Side-chain substitutions in a minibinder for an ArsR-type protein

The target is a bacterial HTH arsR-type domain-containing protein.

Target sequence: MAFAETFKALSDPVRREILVLLKKEKLSAGEIGKHFEMTGATISYHLKILKKADLIRETKYKNFIYYELNISVVEELMLWLSDLKGDSTL

Starting binder sequence: SRKKLFAILFSLIVRIAELAVAIPPESEEERRLTRKLKELVREGNALQDKLPNANDAQMKEANRILTEATETLGQLANLAKAMLAAKAANQ

Predicted complex (target, then binder):
Amino acid sequence: MAFAETFKALSDPVRREILVLLKKEKLSAGEIGKHFEMTGATISYHLKILKKADLIRETKYKNFIYYELNISVVEELMLWLSDLKGDSTL
Amino acid sequence: SRKKLFAILFSLIVRIAELAVAIPPESEEERRLTRKLKELVREGNALQDKLPNANDAQMKEANRILTEATETLGQLANLAKAMLAAKAANQ
Repeated sequence: MAFAETFKALSDPVRREILVLLKKEKLSAGEIGKHFEMTGATISYHLKILKKADLIRETKYKNFIYYELNISVVEELMLWLSDLKGDSTL
Repeated sequence: SRKKLFAILFSLIVRIAELAVAIPPESEEERRLTRKLKELVREGNALQDKLPNANDAQMKEANRILTEATETLGQLANLAKAMLAAKAANQ
């Protein structure tokens, strides 16, 4: 399990804001880009990092690619840490 | 609102850090990183309740805490991965 990639993906404030946007709904790269003053290339770079960490996934709908939050990676991390601590909750 | 959703993300990351702090460190480097993470958890808990109504300065502080906490967690995760690989190679 490559949790270091998960923490790297979470260490940038832009990527954290992308995750906040995706908590609300699925969005295309263009729709995500409208929330930021950055180029499409810069947004694509951030999305690549989030995909590599499995924090988001792509869904194809007709001719468009949408991104959505994949929260199961965070839950898996929480369970792994809880096992190391010896407590499966809080 | 976006600030309430951000506060949820912030709480999740601080909770992950709290769990990591409870894992006994095995090296001097892990002890140093764990001490840094403990400080960030204290700062995060002190700021948490203010985040739904945070001003710009509070949001900047919250993002600093998250950046440093996730960087520290990443360093701890890399050390744990290297130790497991070294143990496997010696068996």

All structures and substitution effects described here are computed predictions, not measurements.

Round 1 changes the binder's isoleucine 23 to valine and threonine 70 to valine. The variant scores far below the starting design, which remains the baseline. Originally, Ile23 in a loop touches target Leu84, and Thr70 in helix 3 rests against target Leu10 and Ser11. The variant cannot be placed reliably on the target, and neither substitution can be blamed alone.

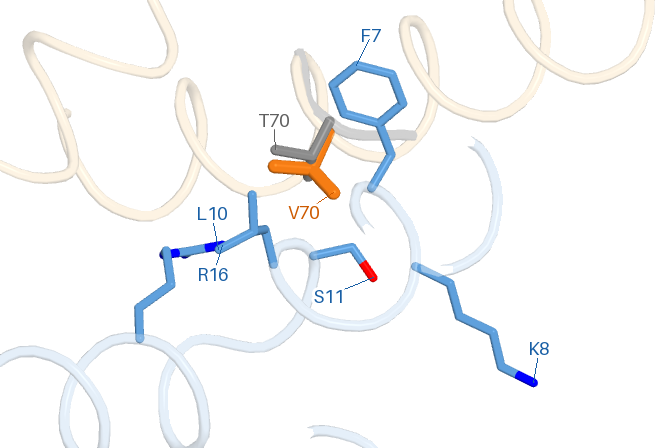
Threonine 70 to valine, overlaid on the earlier pose, with the old side chain gray, the new one orange and target residues, including Leu10 and Ser11, blue. Here and below, any dashes link polar atoms that lie close in one sampled model; a bond that most other predictions lack is treated as absent in the text.

Round 2 changes leucine 9 to phenylalanine and isoleucine 23 to tyrosine. The calculation strongly disfavors the pair. In the baseline, Leu9 of helix 1 meets target Arg16, while Ile23 meets target Leu84. One or both aromatic rings may be too bulky, but the variant's binding geometry is too uncertain to tell.

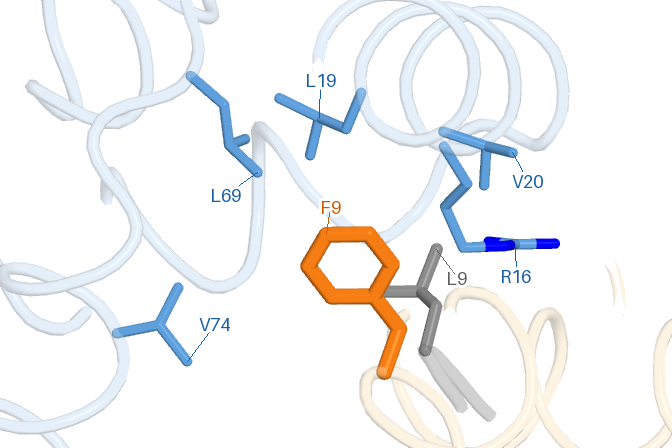
Leucine 9 to phenylalanine, near target Arg16, Leu19 and Val20.

Round 3 changes arginine 15 to leucine in helix 1 and leucine 73 to threonine in helix 3. Predicted affinity decreases, and the baseline stays. Position 15 moves from target Met78 to target Leu10 and Arg16, while position 73 leaves target Phe7 for Met78. The binder sits differently, suggesting that at least one original side chain helps set its orientation.

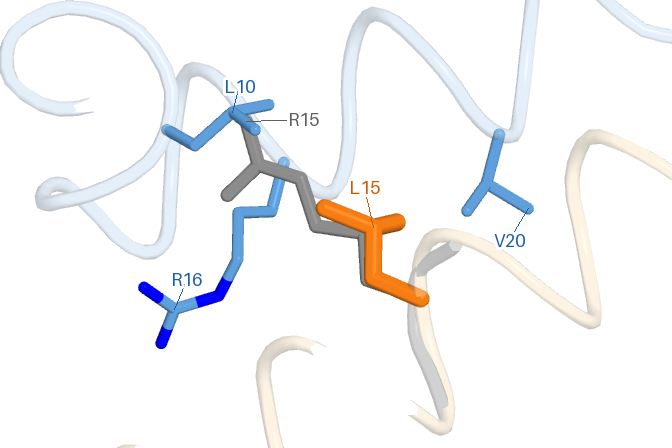
Arginine 15 to leucine, with the old binder overlaid on the new pose, near target Leu10, Arg16 and Val20.

Round 4 changes alanine 77 to tyrosine in helix 3. Predicted affinity increases, and this variant becomes the baseline. Alanine reaches only target Ala4 and Phe7. Tyrosine keeps both, adds target Phe3 and Trp80, and hydrogen bonds to the target backbone at Met1 and Phe3. A large ring with a polar tip probably suits this aromatic patch, covering surface that a methyl group leaves open.

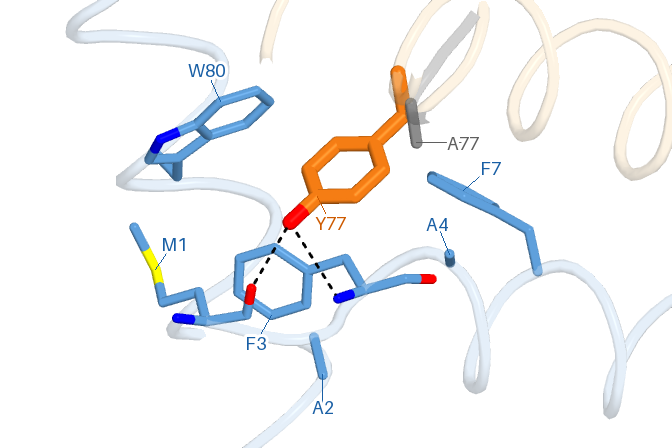
Alanine 77 to tyrosine, among target Met1, Phe3, Ala4, Phe7 and Trp80.

Round 5 changes threonine 70 to valine alone. It is predicted to be very harmful and is dropped. Valine, similar in shape but lacking the hydroxyl, still touches target Leu10 and Ser11 and adds Phe7, so the contacts do not explain the loss. The result suggests that this substitution contributed to the decline in round 1.

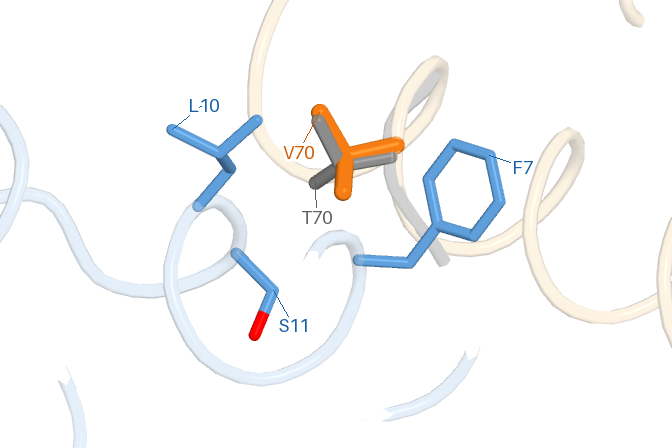
Threonine 70 to valine, beside target Phe7, Leu10 and Ser11.

Round 6 changes arginine 2 to methionine and isoleucine 8 to glutamate, both in helix 1. The calculation favors the pair, and both enter the baseline. Position 2 trades a salt bridge with target Glu17 for nonpolar contact with target Val20 and Leu21. Where Ile8 only grazes target Lys23, Glu8 lies against it and forms a salt bridge. Either the hydrophobic contact or the new charge pair could account for the gain.

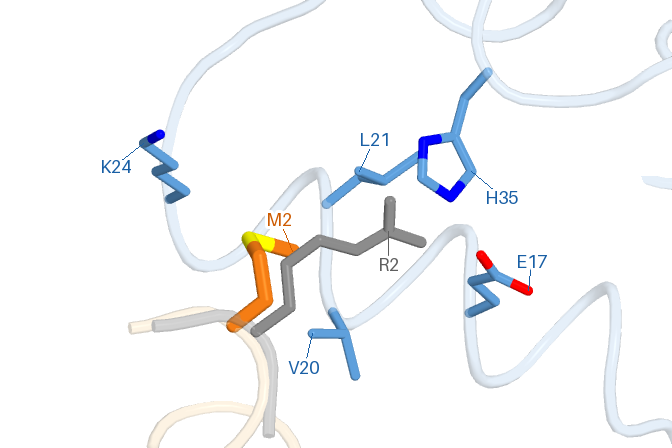
Arginine 2 to methionine, near target Glu17, Val20 and Leu21.

Round 7 changes threonine 70 to alanine and leucine 73 to methionine. The variant scores about level with the baseline and is not kept. Ala70 retains the contacts with target Leu10 and Ser11, and Met73, like leucine, leans on target Phe7. Unless methionine masks a loss, the threonine hydroxyl appears dispensable, which makes its removal a poor explanation for the valine result.

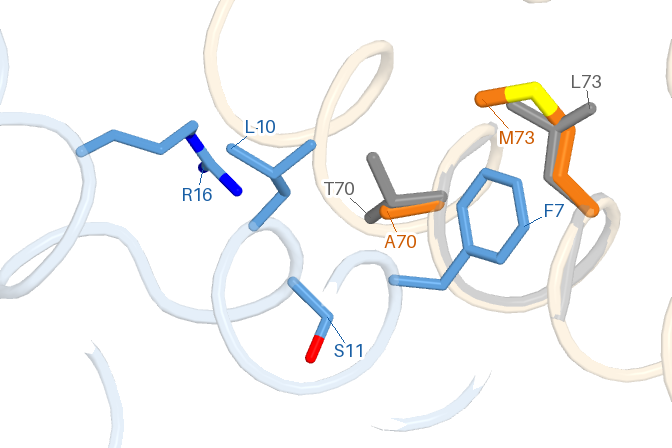
Threonine 70 to alanine and leucine 73 to methionine, with target Phe7, Leu10 and Ser11.

Round 8 changes isoleucine 16 to valine in helix 1 and asparagine 78 to phenylalanine in helix 3. Predicted affinity is essentially unchanged, and neither is retained. The shorter Val16 loses target Phe7 but holds Leu77 and Met78, while binder Leu12 gains target Ile71. Binder Asn78 hardly reaches target Ala4, and its replacement finds no lasting partner, so the added ring seems to contribute little.

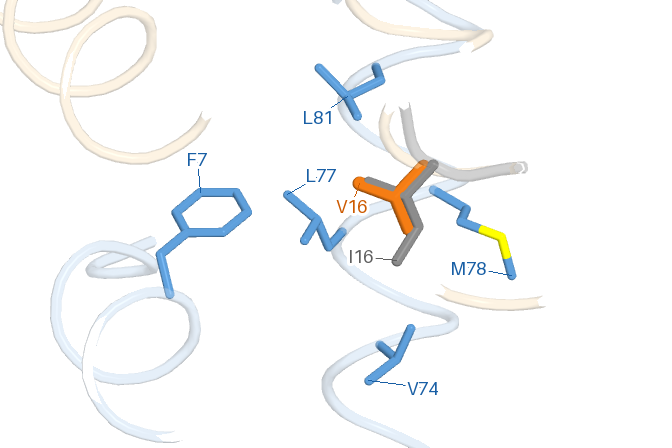
Isoleucine 16 to valine, near target Phe7, Leu77 and Met78.

Round 9 changes alanine 22 to tryptophan and asparagine 63 to tryptophan. Predicted affinity decreases sharply, and both are discarded. In the baseline, Ala22 of helix 1 touches target Lys85, and Asn63 of helix 3 hydrogen bonds with target Arg16. No dependable placement emerges for the variant. Lost hydrogen bonding or crowding by either large ring is a plausible cause.

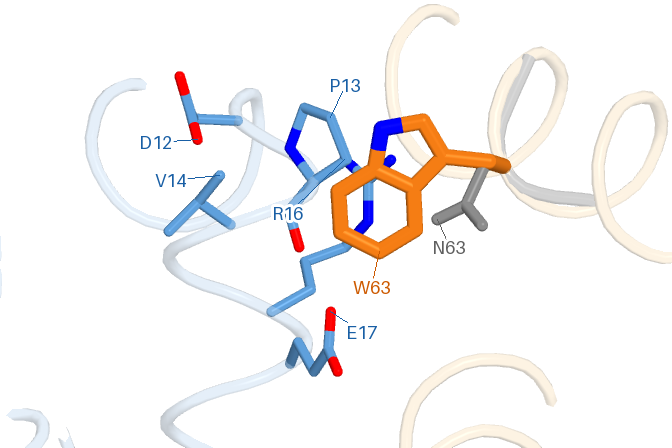
Asparagine 63 to tryptophan, overlaid on the earlier pose, near target Pro13, Arg16 and Glu17.

Round 10 changes leucine 73 to methionine and alanine 80 to tryptophan, both in helix 3. This variant scores above the baseline and replaces it. Position 73 stays against target Phe7. Binder Ala80 scarcely meets the target's own Trp80, whereas the new tryptophan spreads across target Trp80, Leu81 and Leu84. Covering that hydrophobic surface is a likely source of the gain, although neither substitution is tested alone.

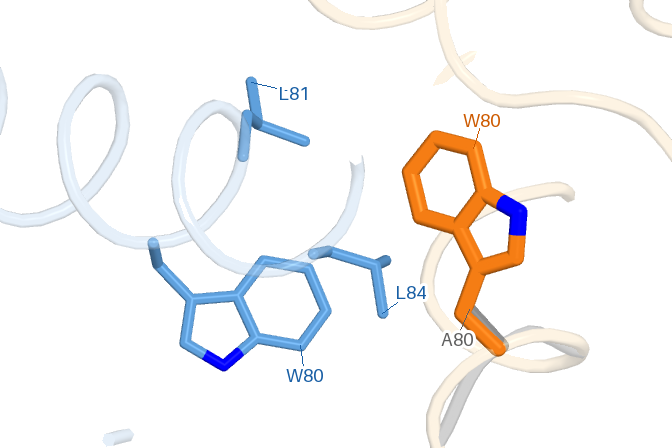
Alanine 80 to tryptophan, with target Trp80, Leu81 and Leu84.

Round 11 changes isoleucine 23 to valine alone. It is predicted to be harmless but no better, so isoleucine stays. Both side chains reach from the loop to target Leu84 and Lys85, and the extra carbon seems unnecessary. This again points toward position 70 in round 1, though the baseline now differs.

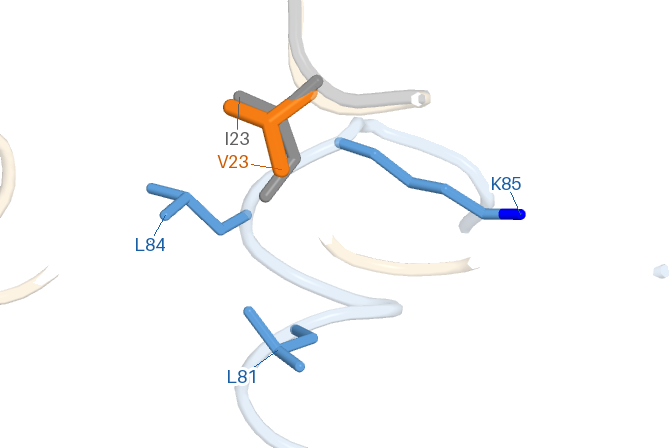
Isoleucine 23 to valine, near target Leu81, Leu84 and Lys85.

Round 12 changes isoleucine 23 to arginine. The calculation shows no clear preference, and the baseline stands. Arginine keeps target Leu84 but not Lys85, and binder Ile16 loses target Phe7. The nonpolar stem of arginine may stand in for isoleucine at this loop position.

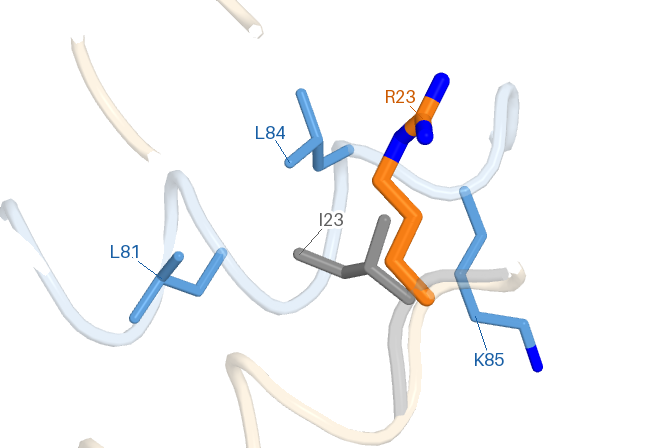
Isoleucine 23 to arginine, near target Leu81, Leu84 and Lys85.

Round 13 changes isoleucine 16 to leucine and threonine 70 to leucine. The pair scores about even with the baseline and is set aside. Leu16 keeps target Leu77 and Met78 and exchanges Phe7 for Leu81. Binder Leu12 gains target Ile71 and Met78, while binder Arg15 loses that methionine. Leu70 still meets target Leu10 and Ser11, so neither size nor hydrophobicity alone seems to explain the valine penalty.

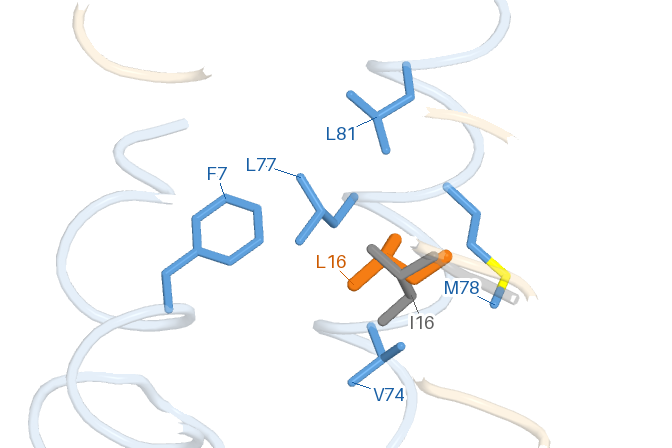
Isoleucine 16 to leucine, among target Phe7, Leu77, Met78 and Leu81.

Round 14 changes isoleucine 16 to methionine. Predicted affinity holds steady, and isoleucine remains. Methionine touches target Val74 in place of Phe7 while keeping Leu77 and Met78. This hydrophobic patch appears to accept several nonpolar shapes.

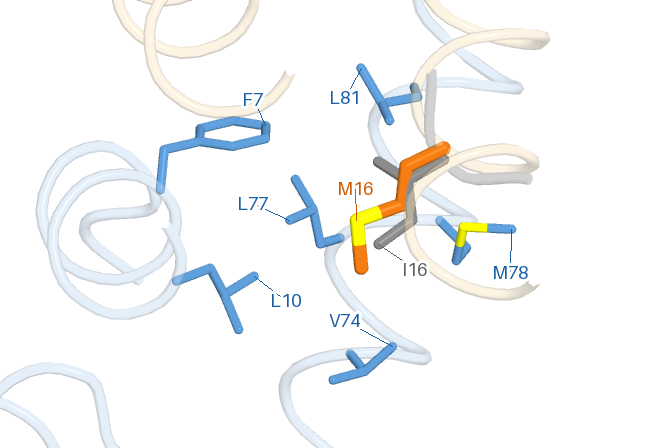
Isoleucine 16 to methionine, among target Phe7, Val74, Leu77 and Met78.

Round 15 changes phenylalanine 6 to tryptophan and leucine 19 to serine, both in helix 1. The pair is predicted to be neutral and is not adopted. Trp6 keeps target Val20 and adds a hydrogen bond to target Glu17, while Ser19 still touches target Met78 and Leu81. Elsewhere, binder Ile16 gains target Val74, binder Ile23 gains target Leu81, and binder Arg15 loses target Met78. Gains and losses may cancel.

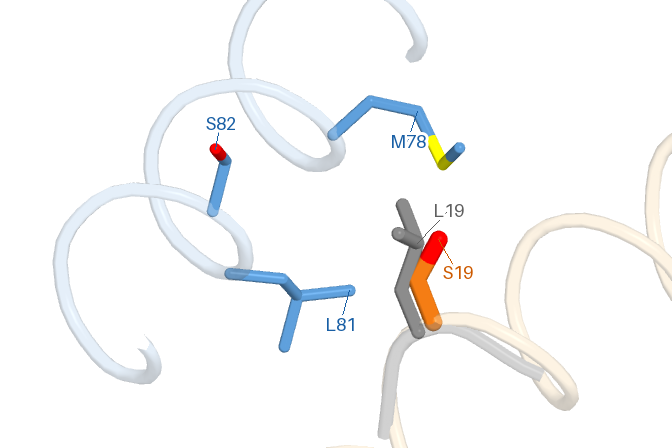
Leucine 19 to serine, beside target Met78, Leu81 and Ser82.

Round 16 changes methionine 2 to arginine and leucine 19 to lysine. The calculation neither favors nor disfavors them, so the baseline is kept. Arg2 gives up target Val20, keeps Leu21, restores the salt bridge to Glu17 and hydrogen bonds to His35. Lys19 preserves the contacts with target Met78 and Leu81 and adds a hydrogen bond to Ser82, while binder Tyr77 loses its bond to target Met1. Tolerating arginine again hints that Glu8 mattered more in round 6, though Lys19 clouds the comparison.

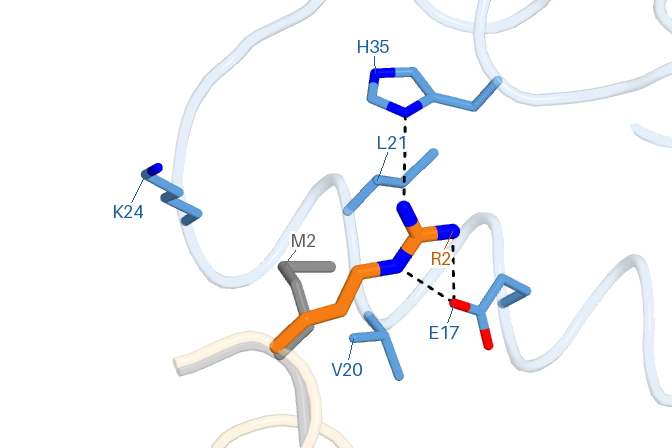
Methionine 2 to arginine, near target Glu17, Val20, Leu21 and His35.

Round 17 changes isoleucine 16 to valine and methionine 73 to isoleucine. Predicted affinity stays about the same, and neither is carried forward. Val16 again loses target Phe7 but keeps Leu77 and Met78, as binder Leu12 picks up target Ile71. Ile73 takes methionine's place against target Phe7, suggesting that either nonpolar chain can cover the ring.

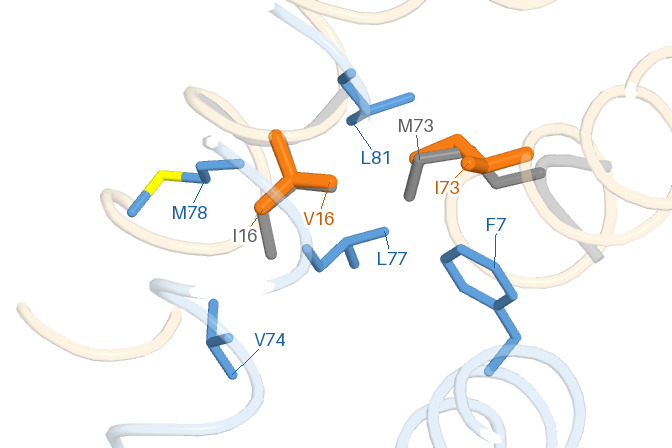
Isoleucine 16 to valine and methionine 73 to isoleucine, with target Phe7, Leu77 and Met78.

The best design overall comes from round 10 and scores far above the start, with a confidently predicted interface. It carries arginine 2 to methionine, isoleucine 8 to glutamate, leucine 73 to methionine, alanine 77 to tyrosine and alanine 80 to tryptophan.

Final binder sequence: SMKKLFAELFSLIVRIAELAVAIPPESEEERRLTRKLKELVREGNALQDKLPNANDAQMKEANRILTEATETMGQLYNLWKAMLAAKAANQ

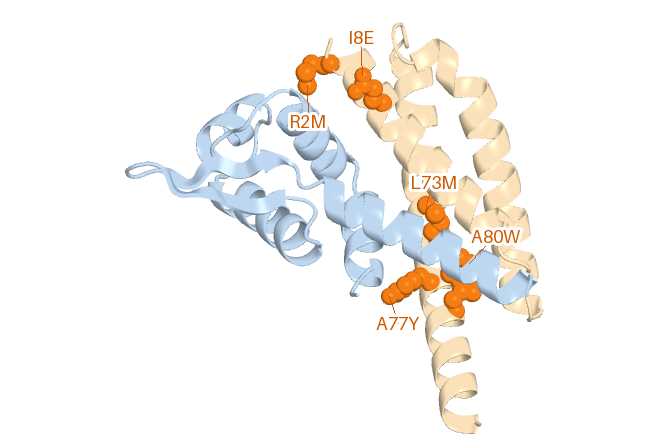
The whole final complex, with the target pale blue, the binder pale orange and side chains that differ from the start as orange spheres.

Against this target, the predictions favor broad hydrophobic coverage from binder helices 1 and 3, supported by polar contacts. The clearest preference is for tyrosine at binder position 77, facing target Phe3, Phe7 and Trp80. Tryptophan at 80, over target Trp80, Leu81 and Leu84, and glutamate at 8, opposite target Lys23, each belong to a favored pair. Medium-sized nonpolar side chains suit binder positions 16 and 73, while 2, 19 and 23 accept varied chemistry.

The favored designs also keep binder Leu9, Asn63, Leu66 and Thr67 around target Arg16, and Thr70 against target Leu10 and Ser11. Valine at 70 is the clearest thing to avoid, although alanine and leucine are tolerated there in combinations. The predictions also argue against three pairs whose members are not separated: aromatic rings at 9 and 23, tryptophans at 22 and 63, and leucine at 15 with threonine at 73.